# A helical minibinder against a TetR family regulator

The target was a TetR family transcriptional regulator from Gammaproteobacteria, possibly a single domain of it. Its site was largely helical, with hydrophobic side chains bordered by arginines.

Target sequence: MTTQSQESRRIVASLAHRVGPNADSARIAQALATTLQDMDAALAPIIGNQGVVALYRRSLHLCTARHPQFAATCASVPASMDVLALGSVLVEQSDADALLFSEVMLTIFYELLTTLIGPSLTARLLRDVWGPSLSDTPSQEISP

Starting minibinder, 63 residues in three helices: SSPFDELYSEREERLWRAFERIVRRARREAEEAERRGEIDGREEKIEMMRRIVRVEFRRFMAQ

This is the structural model for those sequences.
Amino acid sequence: MTTQSQESRRIVASLAHRVGPNADSARIAQALATTLQDMDAALAPIIGNQGVVALYRRSLHLCTARHPQFAATCASVPASMDVLALGSVLVEQSDADALLFSEVMLTIFYELLTTLIGPSLTARLLRDVWGPSLSDTPSQEISP
Amino acid sequence: SSPFDELYSEREERLWRAFERIVRRARREAEEAERRGEIDGREEKIEMMRRIVRVEFRRFMAQ
């Protein structure tokens, strides 16, 4: 059992909570943008604004490597971490593709951060990003 | 190759590798300092890492 597979489920659950049922691509794009902004706020004090941009750009790169169907989507996103521009690209996608892209992006971002700083610190720093959806669940698997 | 591969240049790859090196080093130094008793607890470890990463990454970006 790995911490990343459990955290991947939490990432997906948190995104699902933010988008709500029957969300369209616009709602999904907004939820992704909000989540990325929260991640930036949590991480920039530690790794710097440019560090968060590096994670973001690497996540986009690996997203296209794993899911080539998103290559055009990722190529439209500017080099800066402009979450509104990313959102504008996503609203052009089907609801299913916007959701899949968002889940993959966040999962890869989390995986990259975990390789850099380890699972315990990653979980601690991003605890509030997953926020109400995860705090409402009595998860005993989250390490103290 | 895809249009995104053209945009994710060798420069972007070098940036990532430098960032990865710097963060891993900062983590190692903070863990060693904690083991030696020079810092105590997660918050002091985070602050030490923050300082190292900020200085070293800014230096790398200035090159």
């Amino acid at each position: 059992m790995t911490t990343q597979s459990q955290e991947s489920r939490r990432i997906v659950a948190s995104l699902a909570h933010r988008v709500g049922p029957n969300a369209d691509s616009a709602r999904i794009a907004q939820a992704l943008a909000t989540t990325l902004q929260d991640m930036d706020a949590a991480l920039a004090p530690i790794i710097g604004n440019q560090g968060v941009v590096a994670l973001y750009r690497r996540s986009l790169h690996l997203c296209t490597a794993r899911h080539p169907q998103f290559a055009a989507t990722c190529a439209s996103v500017p080099a800066s971490m402009d979450v509104l521009a990313l959102g504008s690209v996503l609203v052009e996608q089907s609801d299913a593709d916007a959701l899949l892209f968002s889940e993959v992006m966040l999962t890869i971002f989390y995986e990259l951060l975990t390789t850099l700083i380890g699972p315990s610190l990653t979980a601690r720093l991003l605890r509030d990003v997953w926020g109400p959806s995860l705090s409402d669940t009595p998860s005993q698997e989250i390490s103290p | 190759s895809s249009p995104f591969d053209e945009l994710y240049s060798e420069r972007e790859e070098r940036l990532w590798r430098a960032f990865e090196r710097i963060v891993r080093r900062a983590r190692r130094e903070a863990e060693e300092a904690e083991r030696r008793g020079e810092i105590d607890g997660r918050e002091e470890k985070i602050e030490m890492m923050r300082r190292i990463v900020r200085v070293e990454f800014r230096r790398f970006m200035a090159q």

All structures and changes in binding were computed, not measured in the lab. Each mutant was built on the running best, at first the starting design, and compared with it. Residues belong to the binder unless assigned to the target.

## 1. R27F/R50M

R27 lay against target I117, and R50 against target P45 and I46. With R27F/R50M, the complex was predicted to be less stable, and the starting design was kept. Both new side chains retained these neighbours, while Y8 lost touch with target R57. The arginines may have suited partly exposed positions, since their chains can cover hydrophobic surface while their charges stay in water.

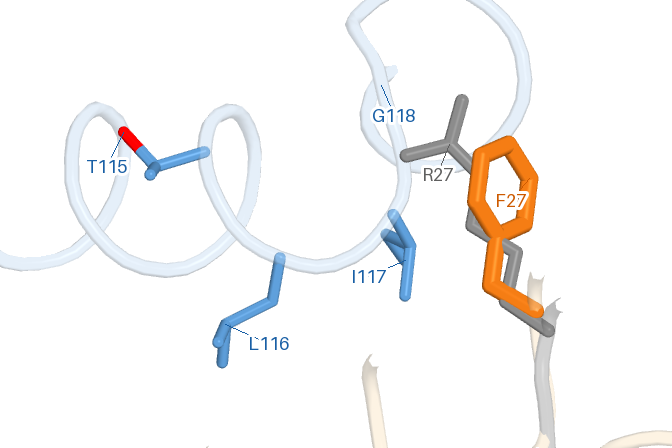
R27F beside target L116 and I117, with the old side chain gray, the new one orange and target residues blue. The close-ups each come from a single predicted structure, whose polar contacts are dashed; the text goes by what most predictions agree on, which may be fewer bonds.

## 2. F4I/E13Q

F4 touched target A75, and E13 formed a salt bridge with target R58. F4I/E13Q left the modelled hold on the target looser, and was dropped. Neither new residue made a lasting contact. Isoleucine probably lacked the ring's reach, and neutral glutamine could not replace the ion pair.

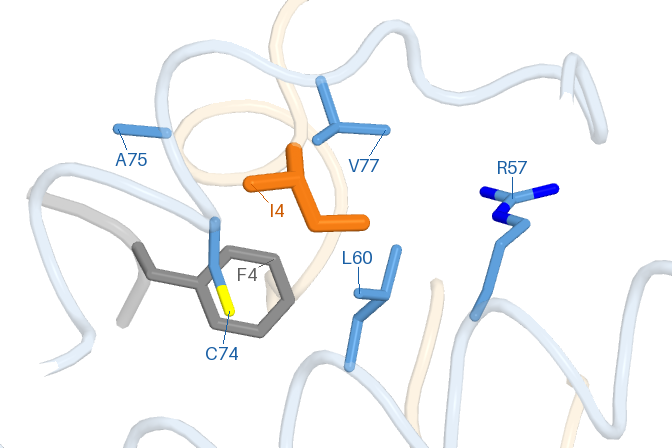
F4I near target C74 and A75, with the old binder laid onto the new pose.

## 3. D5T/I46L

D5 had no steady partner, while binder I46, in helix 3, met target I46 and L121. Carrying D5T/I46L, the binder formed a stronger predicted interaction and became the running best. L46 rested on target L121 and L125, and R42 added a contact with target S120. Since T5 also stayed off the target, a better fit of leucine's branched tip was the likelier cause, though it was not tested alone.

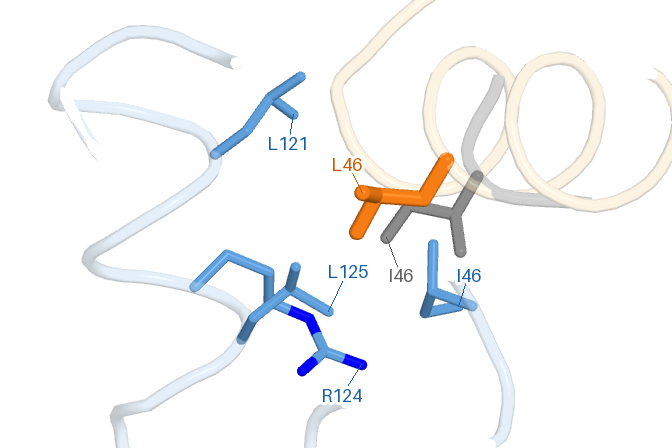
I46L among target I46, L121 and L125.

## 4. E20N/R50Q

E20 leaned on target L116, and R50 lay over target P45 and I46, hydrogen-bonding to that proline's backbone. For E20N/R50Q, the predicted outcome was a loss of affinity, and neither change was kept. All of these contacts survived, so they did not explain the result.

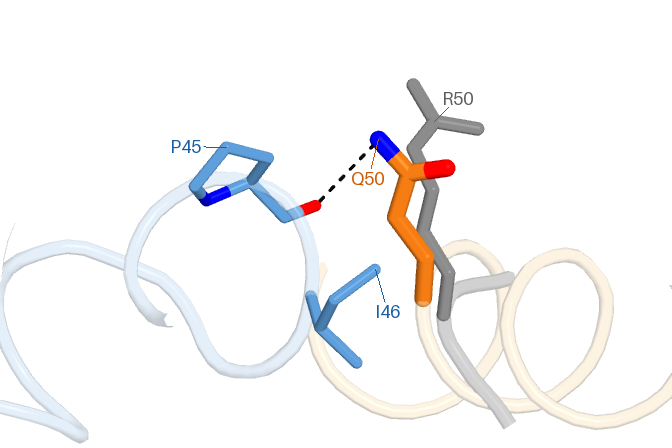
R50Q next to target P45 and I46.

## 5. L7F/R27H

L7, in helix 1, touched target A75, and R27, in helix 2, touched target I117. Once the binder acquired L7F/R27H, the computed complex was more stable, making this the running best. F7 spread across target R57, L60, H61, C74 and A75, with a backbone hydrogen bond to that arginine. H27 stayed on target I117 and hydrogen-bonded to its backbone. Either the broader packing or the new polar contacts could have helped.

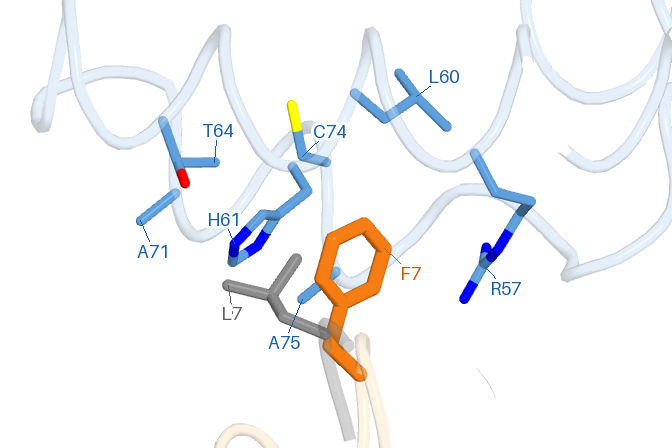
L7F with target R57, L60, H61, C74 and A75.

## 6. E12K/R42S

E12 formed a salt bridge with target R57, and R42 covered target S120, L121 and R124. E12K/R42S loosened the predicted hold greatly and was set aside. K12 still touched target R57, but now placed like charges together, and the small S42 only grazed its neighbours. F7 also lost its links to target R57 and L60. Repulsion and reduced packing were both plausible causes.

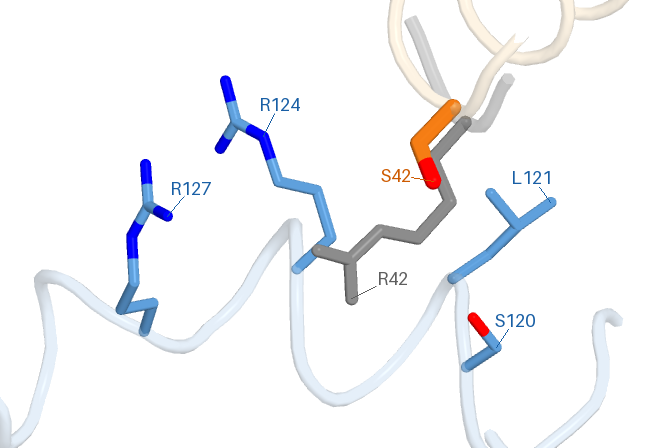
R42S facing target S120, L121 and R124.

## 7. Y8D/H27I

Y8, in a loop, rested on target R57, R58 and H61, while H27 hydrogen-bonded to the backbone of target I117. With Y8D/H27I, the modelled interaction was far weaker, so the running best stood. D8 found no stable partner despite the nearby arginines, suggesting that a broad ring suited them better than a short acid. I27 retained packing but could not supply the hydrogen bond, and F7 lost several contacts.

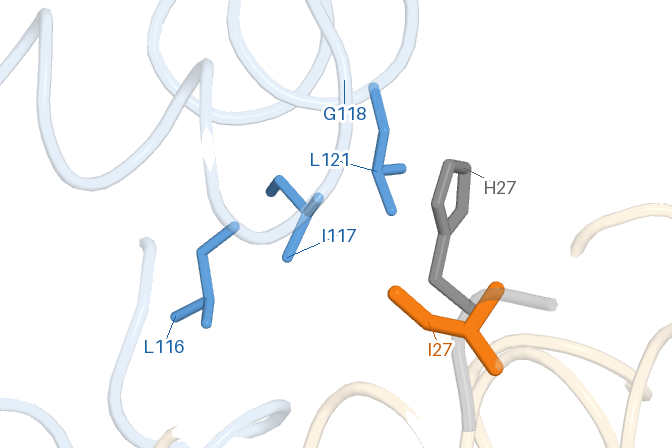
H27I alongside target L116, I117 and G118.

## 8. E12Y/L46F

E12 paired with target R57, and L46 sat against target I46, L121 and L125. The prediction for E12Y/L46F was a large loss of affinity, and the mutant was discarded. Y12 touched the arginine without a salt bridge, while F46 kept leucine's neighbours. Y8 and R24 gained hydrogen bonds, but F7 left target C74 and A75, and Y8 left target R57. The missing charge or the added bulk may have unsettled the fit.

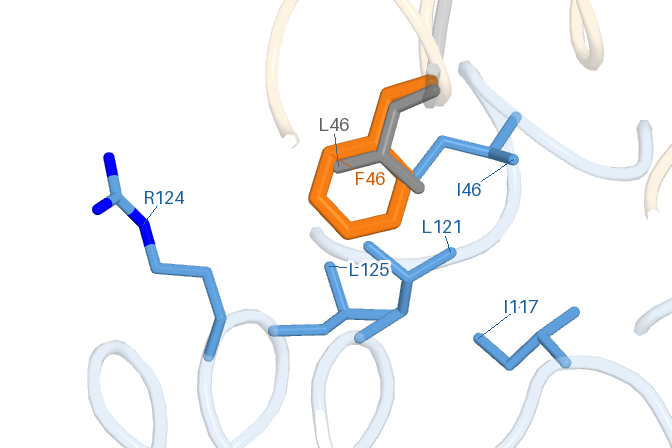
L46F among target I46, L121 and L125.

## 9. F7M/E43P

F7 spanned the patch from target R57 to A75, and E43 formed a salt bridge with target R124. With F7M/E43P, the complex was predicted to be about as stable as before, and the running best was retained. Neither new residue held a contact, while M49 moved from target I117 to target I46 and L121. That repacking may have compensated, or the lost contacts may have mattered less than their extent suggested.

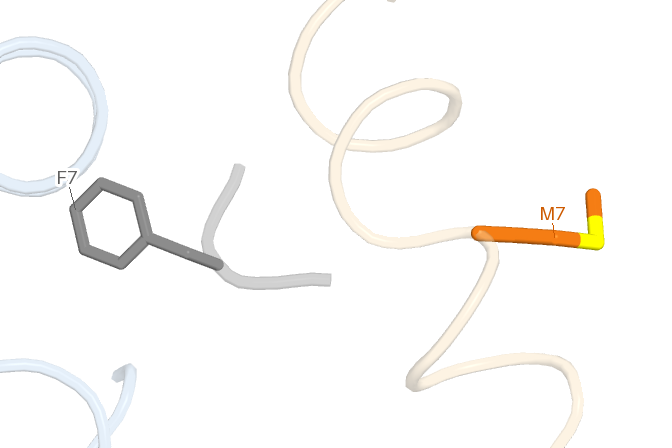
F7M, with the old binder laid onto the new pose and no target residue close enough to draw.

## 10. R42H/M61L

R42 lay on target S120, L121 and R124, and M61 only brushed target Q50. R42H/M61L tightened the computed hold, and this mutant became the running best. H42 kept the packing and added a hydrogen bond to target S120, while L61 settled against target Q50. Histidine, usually neutral, may also have eased repulsion from target R124, but the two changes shared the credit.

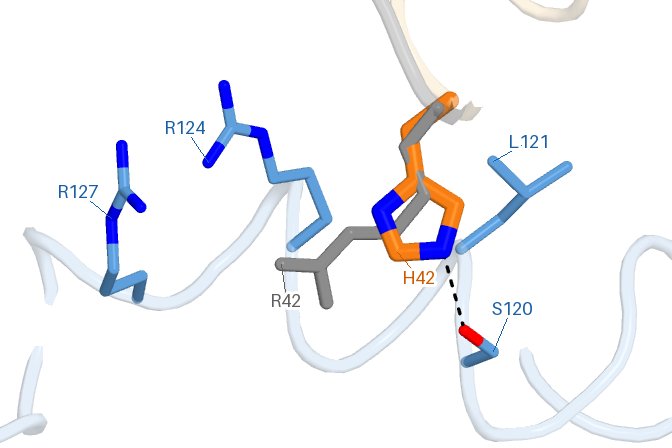
R42H beside target S120, L121 and R124.

## 11. R24L/E43D

R24 touched target L116, and E43 paired with target R124. Carrying R24L/E43D, the binder roughly matched the running best in predicted strength and did not replace it. L24 kept the packing and D43 the salt bridge, so both substitutes apparently did the same work as the originals.

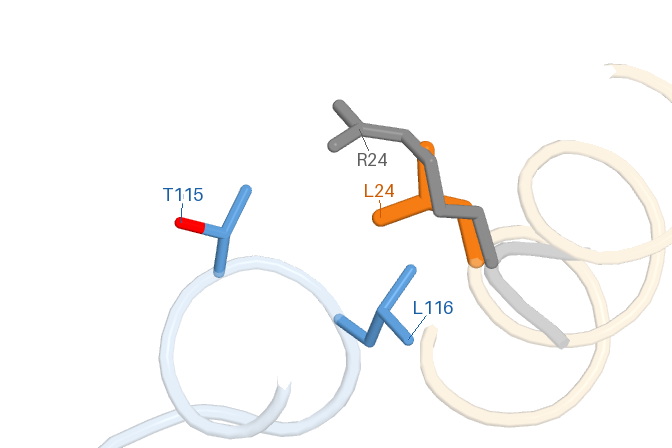
R24L near target T115 and L116.

## 12. E43D/V53I

E43 was bridged to target R124, and V53 rested on target I47. For E43D/V53I, the predicted affinity was essentially unchanged, and the pair was not adopted. The shorter acid again reached the arginine. I53 found no new partner, so its extra carbon seemed to be accommodated without benefit.

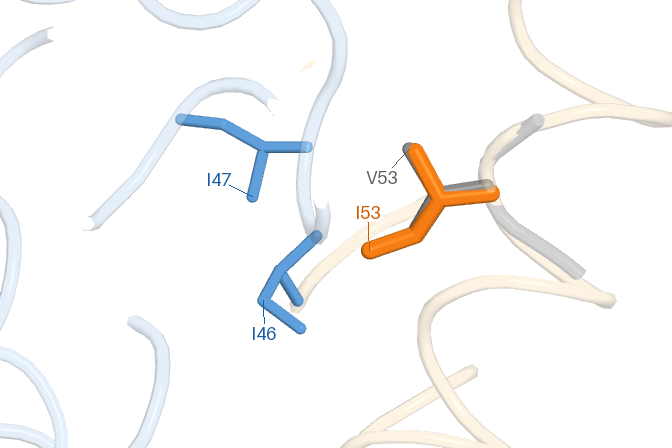
V53I next to target I46 and I47.

## 13. F4L/W16D

F4 now touched target T64 and A71, while W16 covered target A54, L55, R58 and L112. With F4L/W16D, the modelled complex was much less stable, and the mutant was rejected. The binder shifted, L4 lost contact, and F7 gave up several interactions. D16 formed a salt bridge with target R58, but this probably could not replace the hydrophobic surface buried by tryptophan.

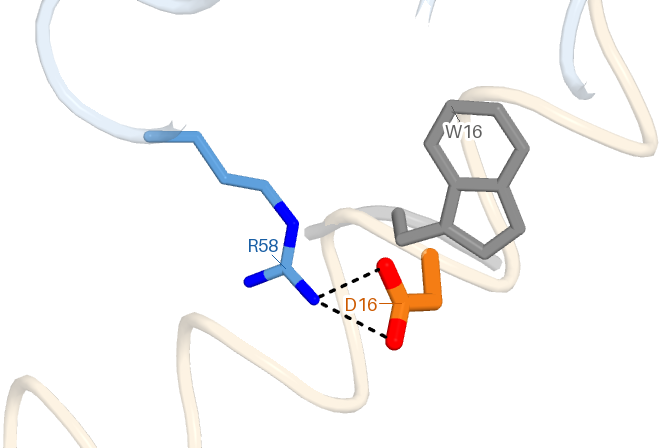
W16D with target R58, the old binder laid onto the new pose.

## 14. V23E/R50E

V23 sat on target L116, and R50 on target P45 and I46. V23E/R50E left the predicted hold far looser, and was not carried forward. No reliable binding arrangement emerged, so new contacts could not be assigned. Both changes brought an acid to hydrophobic surface, where shedding water would likely be costly.

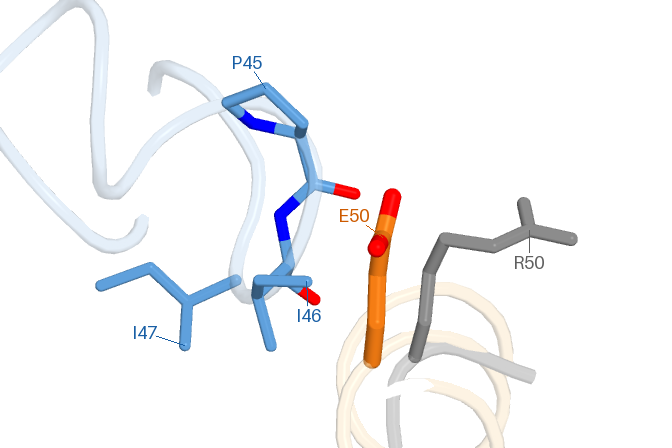
R50E near target P45, I46 and I47, with the mutant laid onto the earlier design's pose.

## 15. R24E/F57M

R24 bordered target L116, and F57 lay against target Q50 and G51. With R24E/F57M, the computed interaction was about as strong as that of the running best, which stayed in place. E24 still touched the leucine, while M57 only skimmed its neighbours. Tolerance of arginine, leucine and glutamate suggested that position 24 was largely exposed.

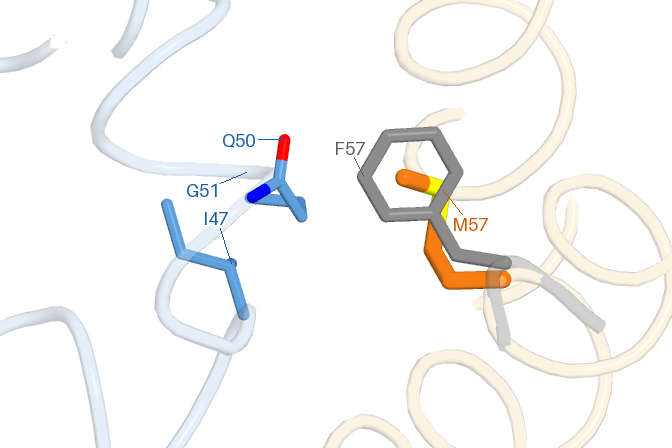
F57M beside target I47, Q50 and G51.

## 16. F19G/V23Y

F19 contacted target I47, G51, A54, L55 and L116, with V23 sharing the last of these. For F19G/V23Y, a large loss of affinity was predicted, and both changes were dropped. The binder could not be placed with confidence. Glycine presumably left a cavity and weakened helix 2, while tyrosine may have crowded the space valine had filled.

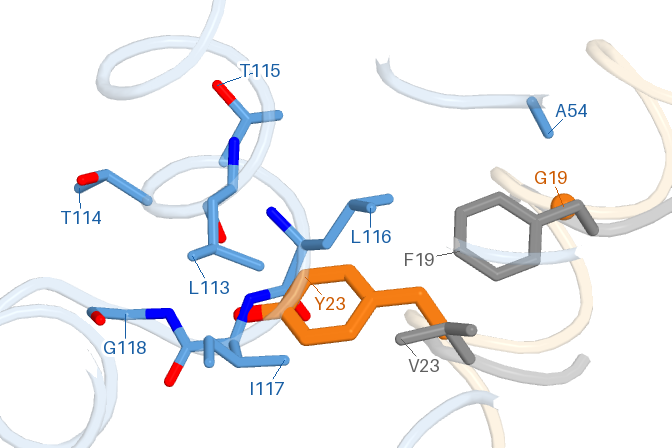
F19G and V23Y near target A54, L116 and I117, with the mutant laid onto the earlier design's pose.

## 17. V23K/F57I

V23 packed against target L116, and F57 against target Q50 and G51. Given V23K/F57I, the complex was expected to be far less stable, and the running best remained. Its geometry was too uncertain to show contacts. Because position 57 had accepted methionine, suspicion fell on the long, charged lysine, although isoleucine could also have contributed.

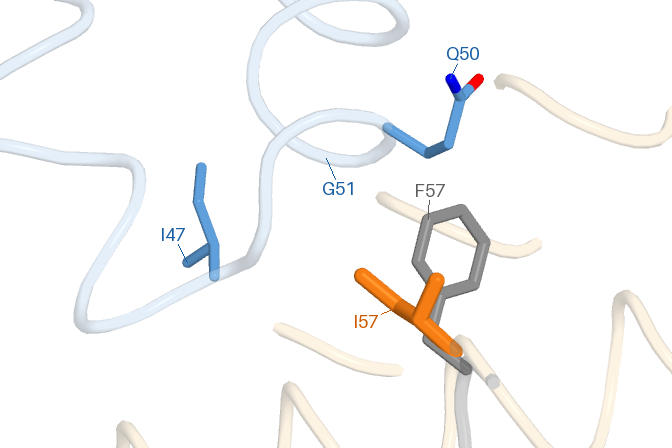
F57I by target I47, Q50 and G51, with the mutant laid onto the earlier design's pose.

## 18. F19H/M49N

F19 filled the patch between target I47 and L116, and M49 touched target I117. F19H/M49N greatly loosened the modelled hold and was not kept. No dependable placement was found. Both changes put polar groups against hydrophobic surface, and a ring alone may not have sufficed at position 19.

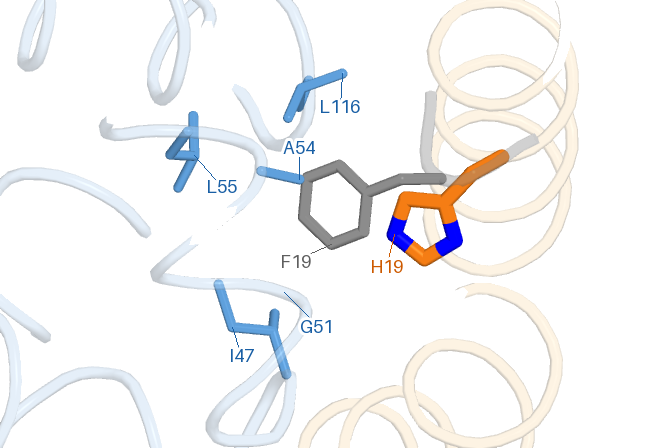
F19H among target I47, G51, A54, L55 and L116, with the mutant laid onto the earlier design's pose.

## What the target asked of a binder

The best design was mutant 10, carrying D5T/L7F/R27H/R42H/I46L/M61L. It had a confidently modelled interface and was predicted to bind far better than the starting design.

Final sequence: SSPFTEFYSEREERLWRAFERIVRRAHREAEEAERRGEIDGHEEKLEMMRRIVRVEFRRFLAQ

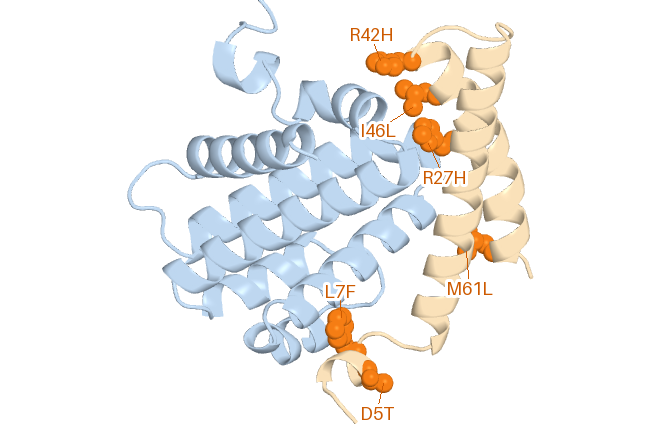
The final complex, with the target pale blue, the binder pale orange and the side chains that differ from the start as orange spheres.

Because changes came in pairs, single-position preferences remained inferences. The predictions favored a hydrophobic centre: large aromatics at 16 and 19 over target A54 and L55, a compact valine at 23 on target L116, and nonpolar L46, M49 and V53 along helix 3. Around it, they favored rings at 4 and 8, acids at 12 and 13 facing target R57 and R58, and arginine at 50. Histidines at 27 and 42 combined packing with hydrogen bonds to the target's I117 backbone and S120.

F7 and L61 arrived in improved mutants, although F7's contacts could be lost without a clear predicted cost. Positions 24 and 43 were permissive, and 53 and 57 accepted conservative hydrophobic replacements in I53 and M57. The predictions argued against charged or polar groups in the centre, removal of the large rings at 8, 16 and 19, extra bulk at 23 or 46, and loss of the acids facing target R57 and R58.